Side-chain replacements in an antibody Fv against alanyl-tRNA synthetase

The target, from Granulicella aggregans alanyl-tRNA synthetase and possibly a single domain of it: MTDTRLTFTSQVTDIRLESRSGLAARWQIALEHTLFTSASSTGTLLAIAPSGARLEVPVLGVVEEDGTVWHIVDKPLTDGTEVTGTLAEFLA

The starting Fv: VH: QVQLQQSGPGLVKPSQTLSLTCTVAGGSISLEEDQWSWIRQPAGKGLEWIGRIEEPPETEYNPSLKSRVTISVDTSKNQFSLRLSSVTAEDTAVYYCARQNTYEDFDIFENRVWGKGTTVTVSS VL: AIRMTQSPSSLSASVGDRVTITCQASQDTGFFDNWYQQKPGKAPKLLIYVAFSWQTGVPSRFSGSGFGTDFTFTISSLQPEDIATYYCQQYVSTPWTFGQGTKLEIK

Predicted complex (target, then binder):
């Protein structure tokens, strides 16, 4: 396996609703730290429950506001959730 | 399409061991990506998770039943099984086997499959 | 074990009504909550997973929401074929546990 995408571990520190259209919703989540550093950064966040249940949530982009990086997602991840982030792009 | 075919006796005497088998059709048992579970439901009541088997062959059982339950897999027969020892009338229920795939992303359909159930009566 | 408590235990509504069922967990489950439909004599059928996602082929009138300890399942416009018992289920930790069920009837 030659996957060289950057990964990191972090924890969700805040969540806010960005928009809702019918049953579709967009959320923004803050992380304790993040490698999603540009407005066009995309990738995934993976949460794994103690039972082994997994949720992989696409990061559609980011918005920086008052020093906080908000990750745009289509599924909520609650405050305190442990995640593994994977960037869609590789650093040179 | 994966289908689960249940077999086993519908009548068991008290103190005996209940044995049920679930055969996987339309696919192969894979412990790497799937969890294989047993769930039961007494008549007119709710659902109780009995336990599961997953990779590496590792079982986890409901603490309420742990001392009496064994779940096993036979990959050569594409089957997994439930053994519940020392049964009483309180074990009378419909028993379901189930396959659970725990992937939760946009590119993979979650396909959770249940067997049709086996009604088991524990009676003298 | 995490206890799941559903409300109401039974419910009667008319075709076209909006139906809401709630489920409360005794401990934080994050978003790892399923909703099942069970018709008499049949196995449970998964409708909603991770609190708000549809299983393949589930009509859009069914929806789920919530996270943590409080979850809601909604049928936006009740249809005759929706007569069933509905169960929530947590799967954040084992033993996996189900709510006691909500029996839904059509007036």
């Amino acid at each position: 396996m030659t996957d060289t995408r950057l990964t990191f571990t972090s924890q969700v520190t805040d969540i806010r609703l960005e928009s809702r259209s019918g049953l579709a919703a967009r959320w923004q989540i803050a992380l304790e730290h993040t490698l999603f550093t540009s407005a066009s950064s995309t990738g995934t966040l993976l949460a794994i429950a103690p039972s082994g249940a997994r949720l992989e949530v696409p990061v559609l982009g980011v918005v920086e506001e008052d020093g906080t990086v908000w990750h745009i997602v289509d599924k909520p991840l609650t405050d305190g959730t442990e995640v593994t982030g994977t960037l869609a792009e590789f650093l040179a | 399409q994966v289908q689960l075919q249940q077999s086993g006796p519908g009548l068991v005497k008290p103190s005996q061991t209940l044995s049920l088998t679930c055969t996987v059709a339309g696919g192969s048992i894979s412990l790497e990506e799937d969890q294989w579970s047993w769930i039961r439901q007494p008549a007119g009541k709710g659902l109780e998770w009995i336990g599961r088997i997953e990779e590496p062959p590792e079982t986890e059982y409901n603490p309420s039943l742990k001392s009496r339950v064994t779940i096993s897999v036979d990959t050569s027969k594409n089957q997994f099984s439930l053994r519940l020892s020392s049964v009483t009338a309180e074990d009378t229920a419909v028993y379901y086997c189930a396959r659970q795939n725990t992937y939760e992303d946009f590119d993979i359909f979650e396909n959770r499959v249940w067997g049709k159930g086996t009604t088991v009566t524990v009676s003298s | 074990a995490i206890r799941m408590t559903q409300s109401p235990s039974s419910l009667s509504a008319s075709v076209g009504d909006r139906v809401t069922i709630t489920c409360q967990a005794s401990q934080d489950t994050g978003f790892f909550d399923n909703w099942y439909q069970q018709k008499p004599g049949k196995a449970p059928k998964l409708l909603i997973y991770v609190a708000f996602s549809w299983q393949t082929g589930v009509p859009s009138r069914f929806s789920g929401s919530g996270f943590g300890t409080d979850f809601t399942f909604t049928i936006s416009s009740l249809q005759p074929e929706d007569i069933a018992t509905y169960y929530c289920q947590q799967y954040v930790s084992t033993p996996w546990t189900f709510g006691q069920g909500t029996k839904l009837e059509i007036k």

The site centered on the target's Pro50–Ser51 loop, the strands on either side (Ala49, Ala53, Arg54, Leu55) and the neighboring loop from Pro76 to Thr78. All structures and binding outcomes here were computed from models, and none was measured. Numbering runs sequentially along each chain, without an antibody numbering scheme.

The first mutant was light-chain F31W/F32A. Phe31 had rested on the target's Leu55, Pro76 and Leu77, and Phe32 on Ala49, Ala53 and Leu55. It was predicted to bind worse than the start, and its placement on the target was uncertain. Either crowding at 31 or lost hydrophobic cover at 32 could have been responsible.

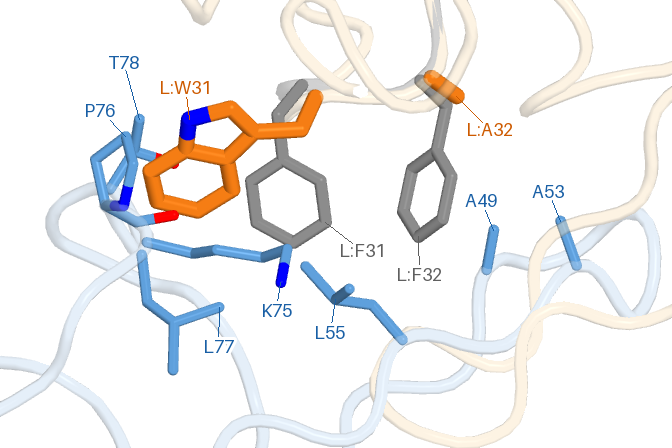
Light-chain F31W/F32A overlaid on the earlier pose near target Ala53, Leu55 and Pro76, with old side chains gray, new ones orange and target residues blue. Dashes in these pictures mark polar contacts in a single prediction; the discussion ignores those that don't recur across predictions.

Heavy-chain T102L replaced a threonine that only grazed target Gly52, Ala53 and Arg54. Predicted binding stayed about the same, and the replacement was not kept. Leu102 made a backbone hydrogen bond with Arg54, and heavy-chain Gln35 gained one to the backbone of target Ser51, without evident benefit.

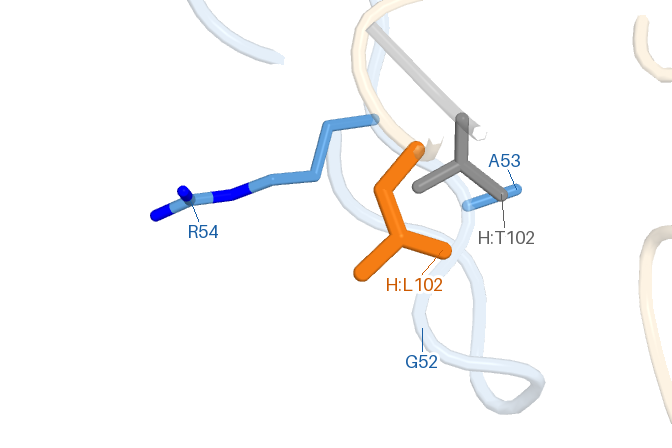
Heavy-chain T102L beside target Gly52, Ala53 and Arg54.

In heavy-chain R52S/Y103N, the old arginine had hydrogen-bonded to the target's Ser51 backbone, and the tyrosine had lain against Arg54. The pair was expected to reduce affinity. No reliable pose emerged, perhaps because the shorter side chains could not reach those partners.

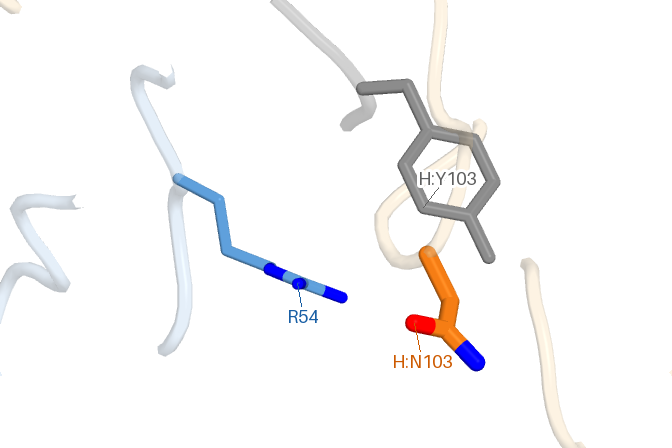
Heavy-chain Y103N overlaid on the earlier pose beside target Arg54.

Light-chain V92I/S93G changed a valine whose backbone hydrogen-bonded to target Ser51 and a serine that just brushed it. This mutant was predicted to bind more weakly, with no dependable pose. Glycine may have loosened the loop, though the replacements were not tested separately.

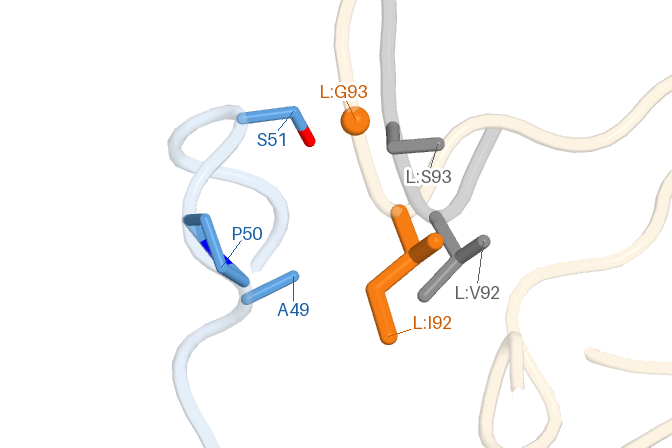
Light-chain V92I/S93G near target Ala49, Pro50 and Ser51.

Heavy-chain T102G/D105T altered the lightly engaged Thr102 and an aspartate close to the like-charged target Glu56. Expected affinity hardly moved. Gly102 made the backbone bond with Arg54 and Thr105 settled against Glu56, so relieving the repulsion brought no net gain in this pairing.

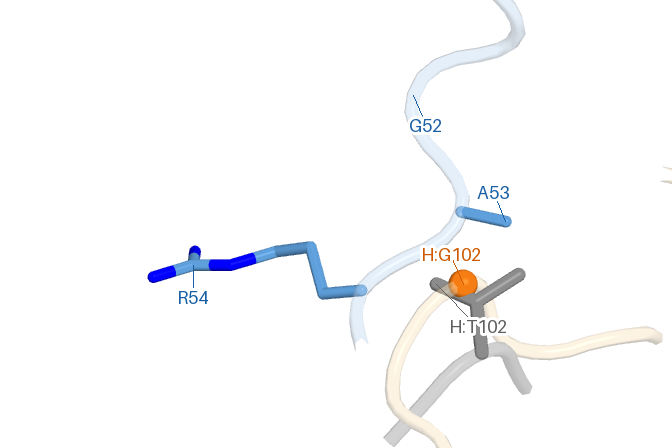
Heavy-chain T102G beside target Gly52, Ala53 and Arg54.

Light-chain F31I changed only the phenylalanine over target Leu55, Pro76 and Leu77. It was predicted to bind better and became the best design so far. Ile31 kept Leu55 and Pro76 and touched Lys75 instead of Leu77. A compact, branched side chain probably fitted this hydrophobic patch more comfortably than a ring.

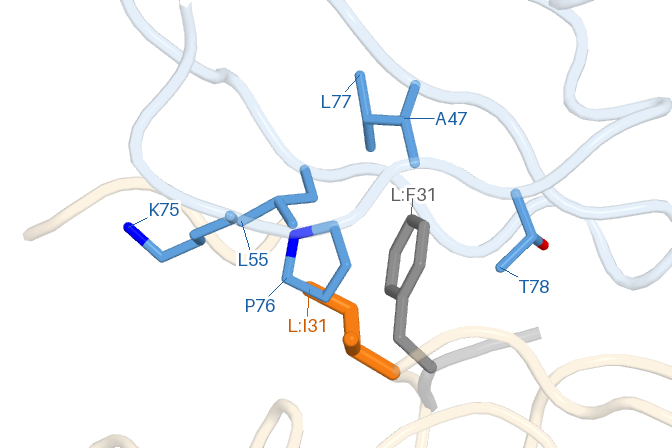
Light-chain F31I among target Leu55, Lys75, Pro76 and Leu77.

On that background, heavy-chain T102L was combined with light-chain V92Y. Thr102 by then touched target Ala53 and shared a backbone bond with Arg54, while Val92 held Ser51 through its backbone. The combination was expected to enhance affinity, and both replacements were carried forward. The backbone bonds survived, Leu102 added contact with Gly52, and Tyr92 covered Ala49 and Pro50. Aromatic rings pack well against proline, which may have helped, although either replacement could have contributed.

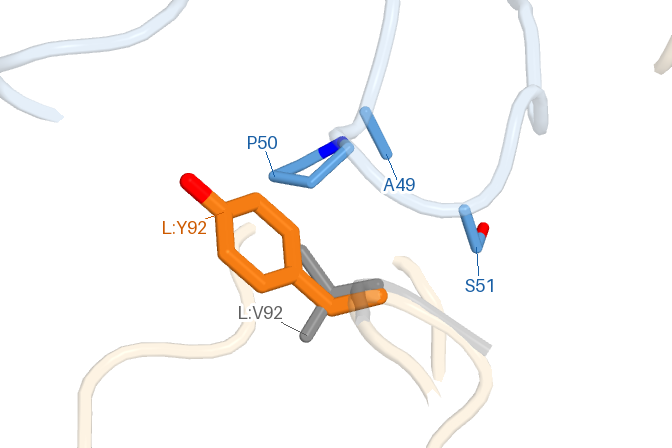
Light-chain V92Y beside target Ala49, Pro50 and Ser51.

Light-chain S93Y replaced a serine at the fringe of target Pro50 and Ser51. The binding prediction was essentially unchanged, so the serine stayed. Tyr93 leaned on Pro50, and light-chain Thr94 and heavy-chain Gln35 engaged Ser51, but heavy-chain Leu102 left Gly52 and Ala53. Gains and losses may have cancelled.

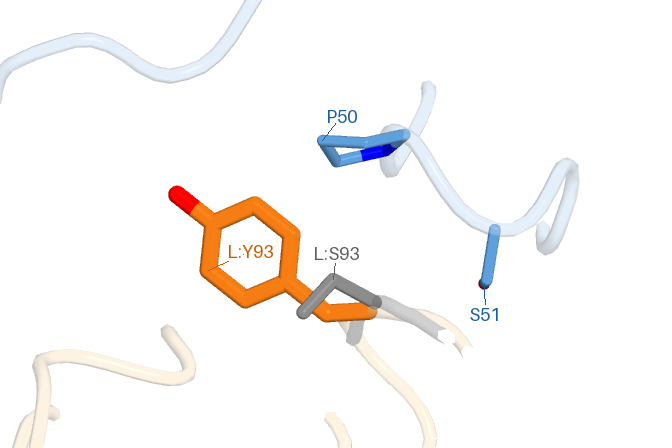
Light-chain S93Y beside target Pro50 and Ser51.

The next mutant joined heavy-chain Y103S to light-chain F32V. Tyr103 had both hydrogen-bonded to and lain along target Arg54, and Phe32 had covered Ala49, Ala53 and Leu55. It was predicted to bind far worse than the best design so far, and could not be placed reliably. Losing both rings probably removed much of the buried surface.

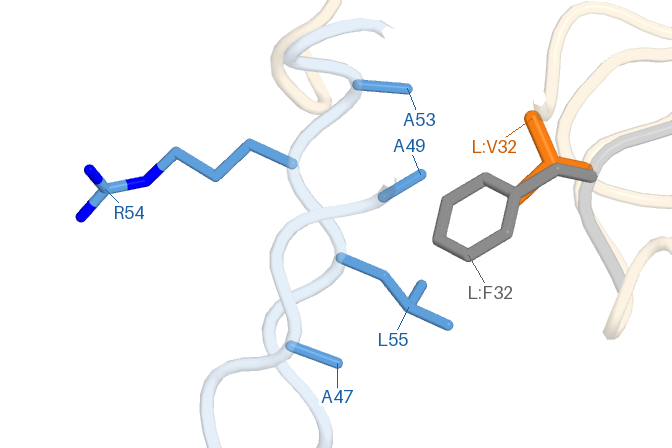
Light-chain F32V near target Ala49, Ala53 and Leu55.

Heavy-chain R52G with light-chain Y91W changed two residues that hydrogen-bonded to target Ser51, the arginine to its backbone and the tyrosine through its own backbone. Tyr91 also touched Ala53. A large reduction in affinity was expected. Trp91 preserved the tyrosine's contacts, whereas Gly52 made no lasting one. That pointed to the missing arginine, though the bulkier ring might also have cost something.

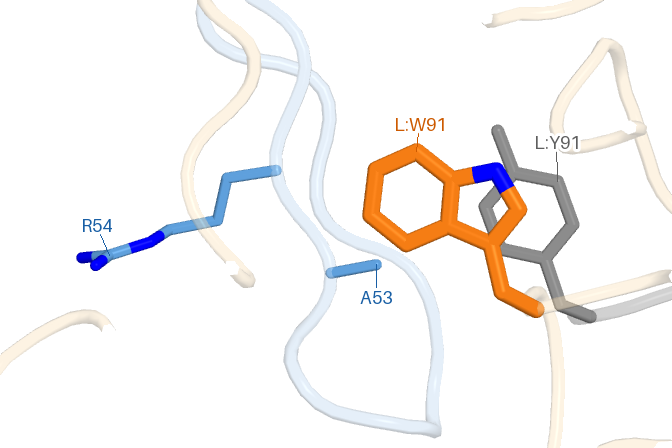
Light-chain Y91W near target Ala53 and Arg54.

Light-chain Y92L replaced the tyrosine that covered target Ala49 and Pro50 and bonded to Ser51 through its backbone. Weaker binding was predicted. Leu92 kept the same partners, but light-chain Asp28 lost its hydrogen bond to target Thr78. The ring may have fitted Pro50 better or helped position the neighboring binder loop.

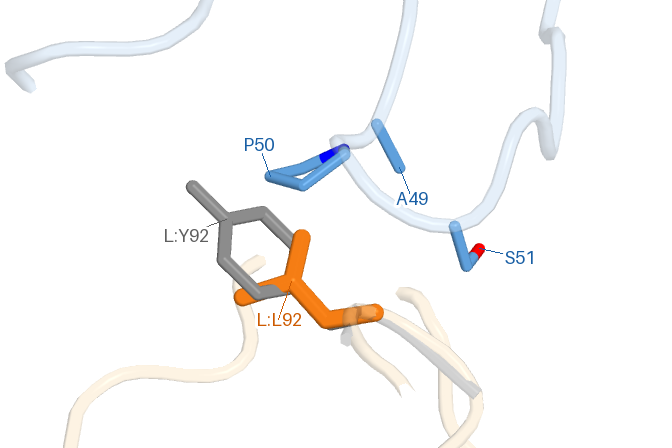
Light-chain Y92L beside target Ala49, Pro50 and Ser51.

Heavy-chain D105V with light-chain Y91I changed the aspartate near target Glu56 and the tyrosine on Ser51 and Ala53. This mutant was predicted to bind worse. Ile91 retained those contacts and Val105 skimmed Arg54, but heavy-chain Glu104 lost its backbone bond with Arg54 and its packing on Arg54 and Leu55. A shift in that heavy-chain loop was a plausible cause.

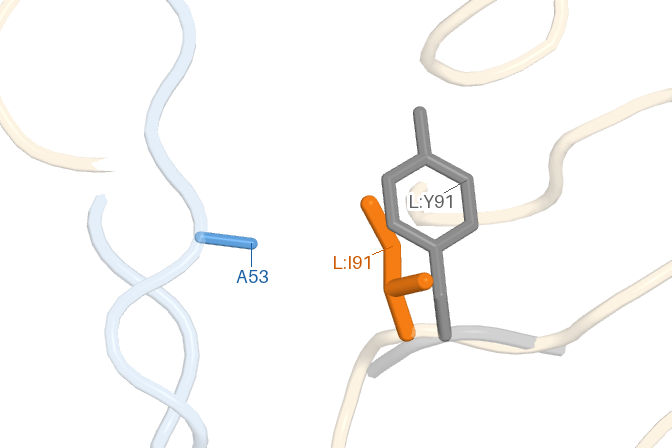
Light-chain Y91I beside target Ala53.

In light-chain D28P/F52M, the aspartate had hydrogen-bonded to target Thr78 and the phenylalanine had rested on Pro76. Affinity was expected to be about the same, and neither replacement was retained. Met52 still met Pro76, while Pro28 had no stable contact. In the heavy chain, Gln35 gained its Ser51 bond and Leu102 left Ala53. The Asp28 bond seemed dispensable here, so its loss alone may not have explained the Y92L result.

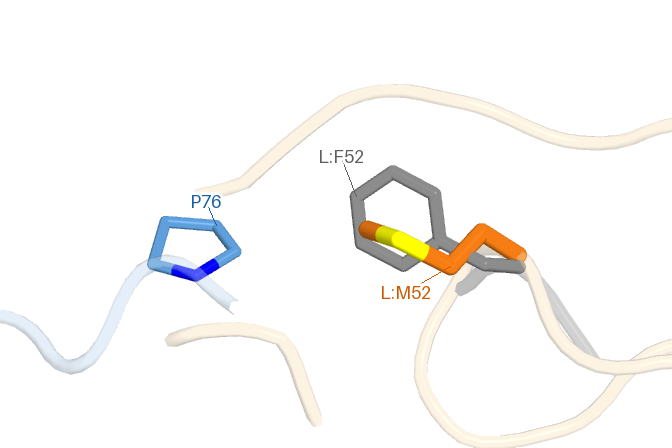
Light-chain F52M beside target Pro76.

Heavy-chain R52I with light-chain Y92R replaced the arginine bonded to target Ser51 and the tyrosine over Ala49 and Pro50. The pair was predicted to bind more weakly. Ile52 had no consistent contact, and Arg92 kept Pro50 and the Ser51 bonds but lost Ala49. In the heavy chain, Leu102 and Glu104 lost packing on Ala53 and Arg54 respectively, although Gln35 bonded to Ser51. Isoleucine could not supply arginine's hydrogen bond, and a charged group probably suited the nonpolar patch less than tyrosine.

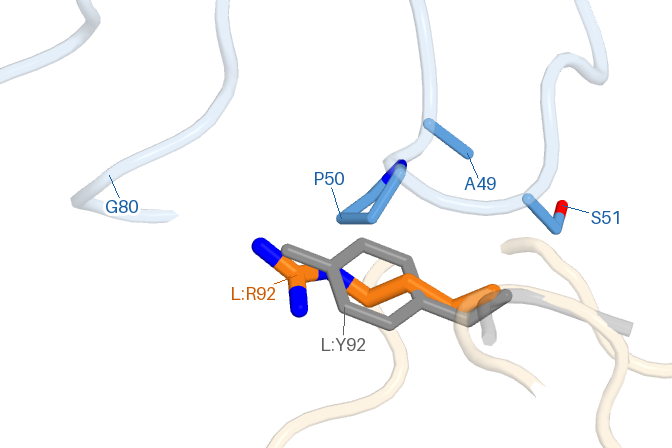
Light-chain Y92R near target Ala49, Pro50 and Ser51.

Light-chain F32E put a glutamate in place of the ring on target Ala49, Ala53 and Leu55. By itself, it was predicted to bind far more weakly, and the model gave no trustworthy pose. Burying a carboxylate against those nonpolar side chains would likely have been costly.

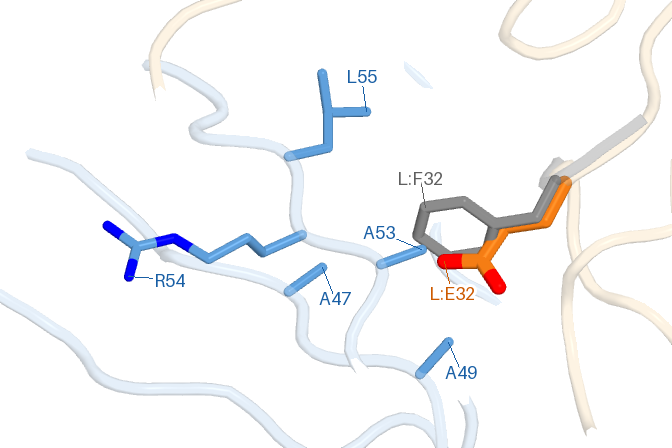
Light-chain F32E overlaid on the earlier pose near target Ala49, Ala53 and Leu55.

Heavy-chain L102A came with light-chain G30A. Leu102 had packed against target Gly52 and Ala53 and shared a backbone bond with Arg54, while Gly30 scarcely reached Thr78. Together they were expected to reduce affinity. Ala102 kept only the backbone bond, and Ala30 merely brushed Thr78 and Thr81. Lost packing may have mattered, but glycine had been tolerated at 102 in an earlier background, so the cause remained unclear.

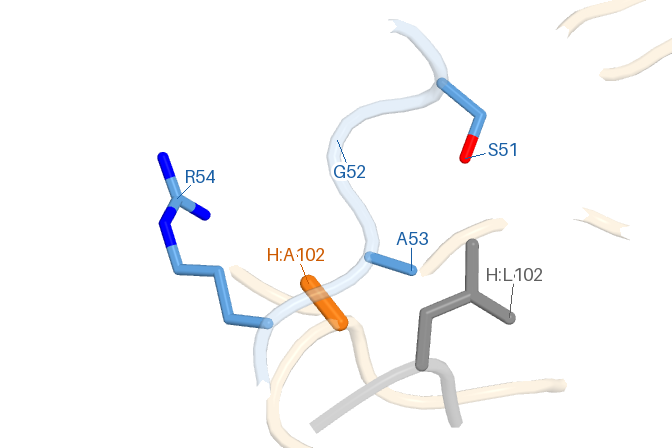
Heavy-chain L102A beside target Gly52, Ala53 and Arg54.

Light-chain G30S/F32W changed the glycine near target Thr78 and the phenylalanine on Ala49, Ala53 and Leu55. It was predicted to bind more tightly, and both replacements were kept. Ser30 hydrogen-bonded to the backbone and side chain of Thr78 and to Thr81. Trp32 left Leu55 but spread across Ala47, Ile48, Ala49, Ala53 and Thr81. Light-chain Asp28 gained packing on Thr78, while light-chain Tyr92 left Ala49 and heavy-chain Leu102 left Ala53. A hydroxyl among threonines and a broad ring over small side chains both made chemical sense, but their contributions could not be separated.

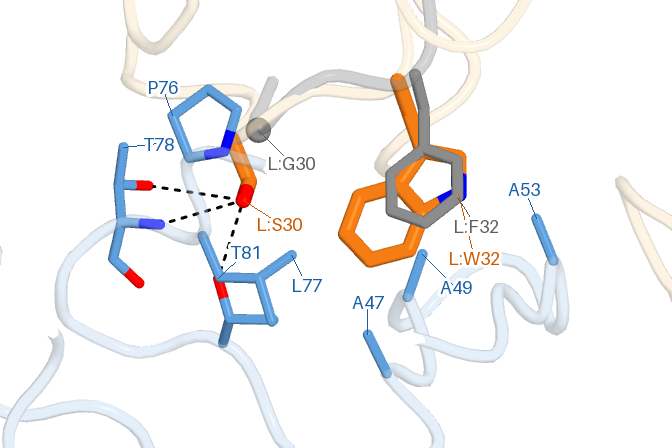
Light-chain G30S/F32W among target Ala47, Ala49, Ala53, Thr78 and Thr81.

That mutant was the best overall, carrying heavy-chain T102L and light-chain G30S/F31I/F32W/V92Y. It had a confidently modeled interface and was predicted to bind far better than the start.

The final sequence: VH: QVQLQQSGPGLVKPSQTLSLTCTVAGGSISLEEDQWSWIRQPAGKGLEWIGRIEEPPETEYNPSLKSRVTISVDTSKNQFSLRLSSVTAEDTAVYYCARQNLYEDFDIFENRVWGKGTTVTVSS VL: AIRMTQSPSSLSASVGDRVTITCQASQDTSIWDNWYQQKPGKAPKLLIYVAFSWQTGVPSRFSGSGFGTDFTFTISSLQPEDIATYYCQQYYSTPWTFGQGTKLEIK

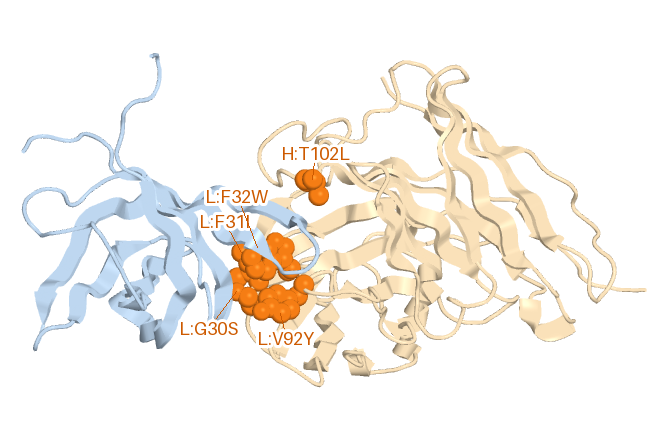
The whole final complex, with the target pale blue, the binder pale orange and side chains that differ from the start as orange spheres.

For this target, the predictions favored hydrophobic cover surrounded by hydrogen bonds. On the light chain, that meant a large aromatic at 32 over the target's alanine-rich strands, isoleucine at 31 against Leu55 and Pro76, and tyrosine at 92 on Pro50. Serine at 30, facing Thr78 and Thr81, was favored together with Trp32. Target Ser51 was held by the backbone of light-chain 91 and 92 and by heavy-chain Gln35 and Arg52, while target Arg54 met heavy-chain Tyr103 and the backbone of Leu102 and Glu104.

The clearest things to avoid were an acidic residue at light-chain 32 and, less severely, leucine in place of light-chain Tyr92. Every mutant that shrank light-chain Phe32 or replaced light-chain Tyr91, heavy-chain Arg52 or heavy-chain Tyr103 was also predicted to bind worse, though shrinking to a small nonpolar residue and those other replacements were only tested in pairs. Adding a ring at light-chain 93 or removing the charge at heavy-chain 105 brought no predicted gain in the mutants tried.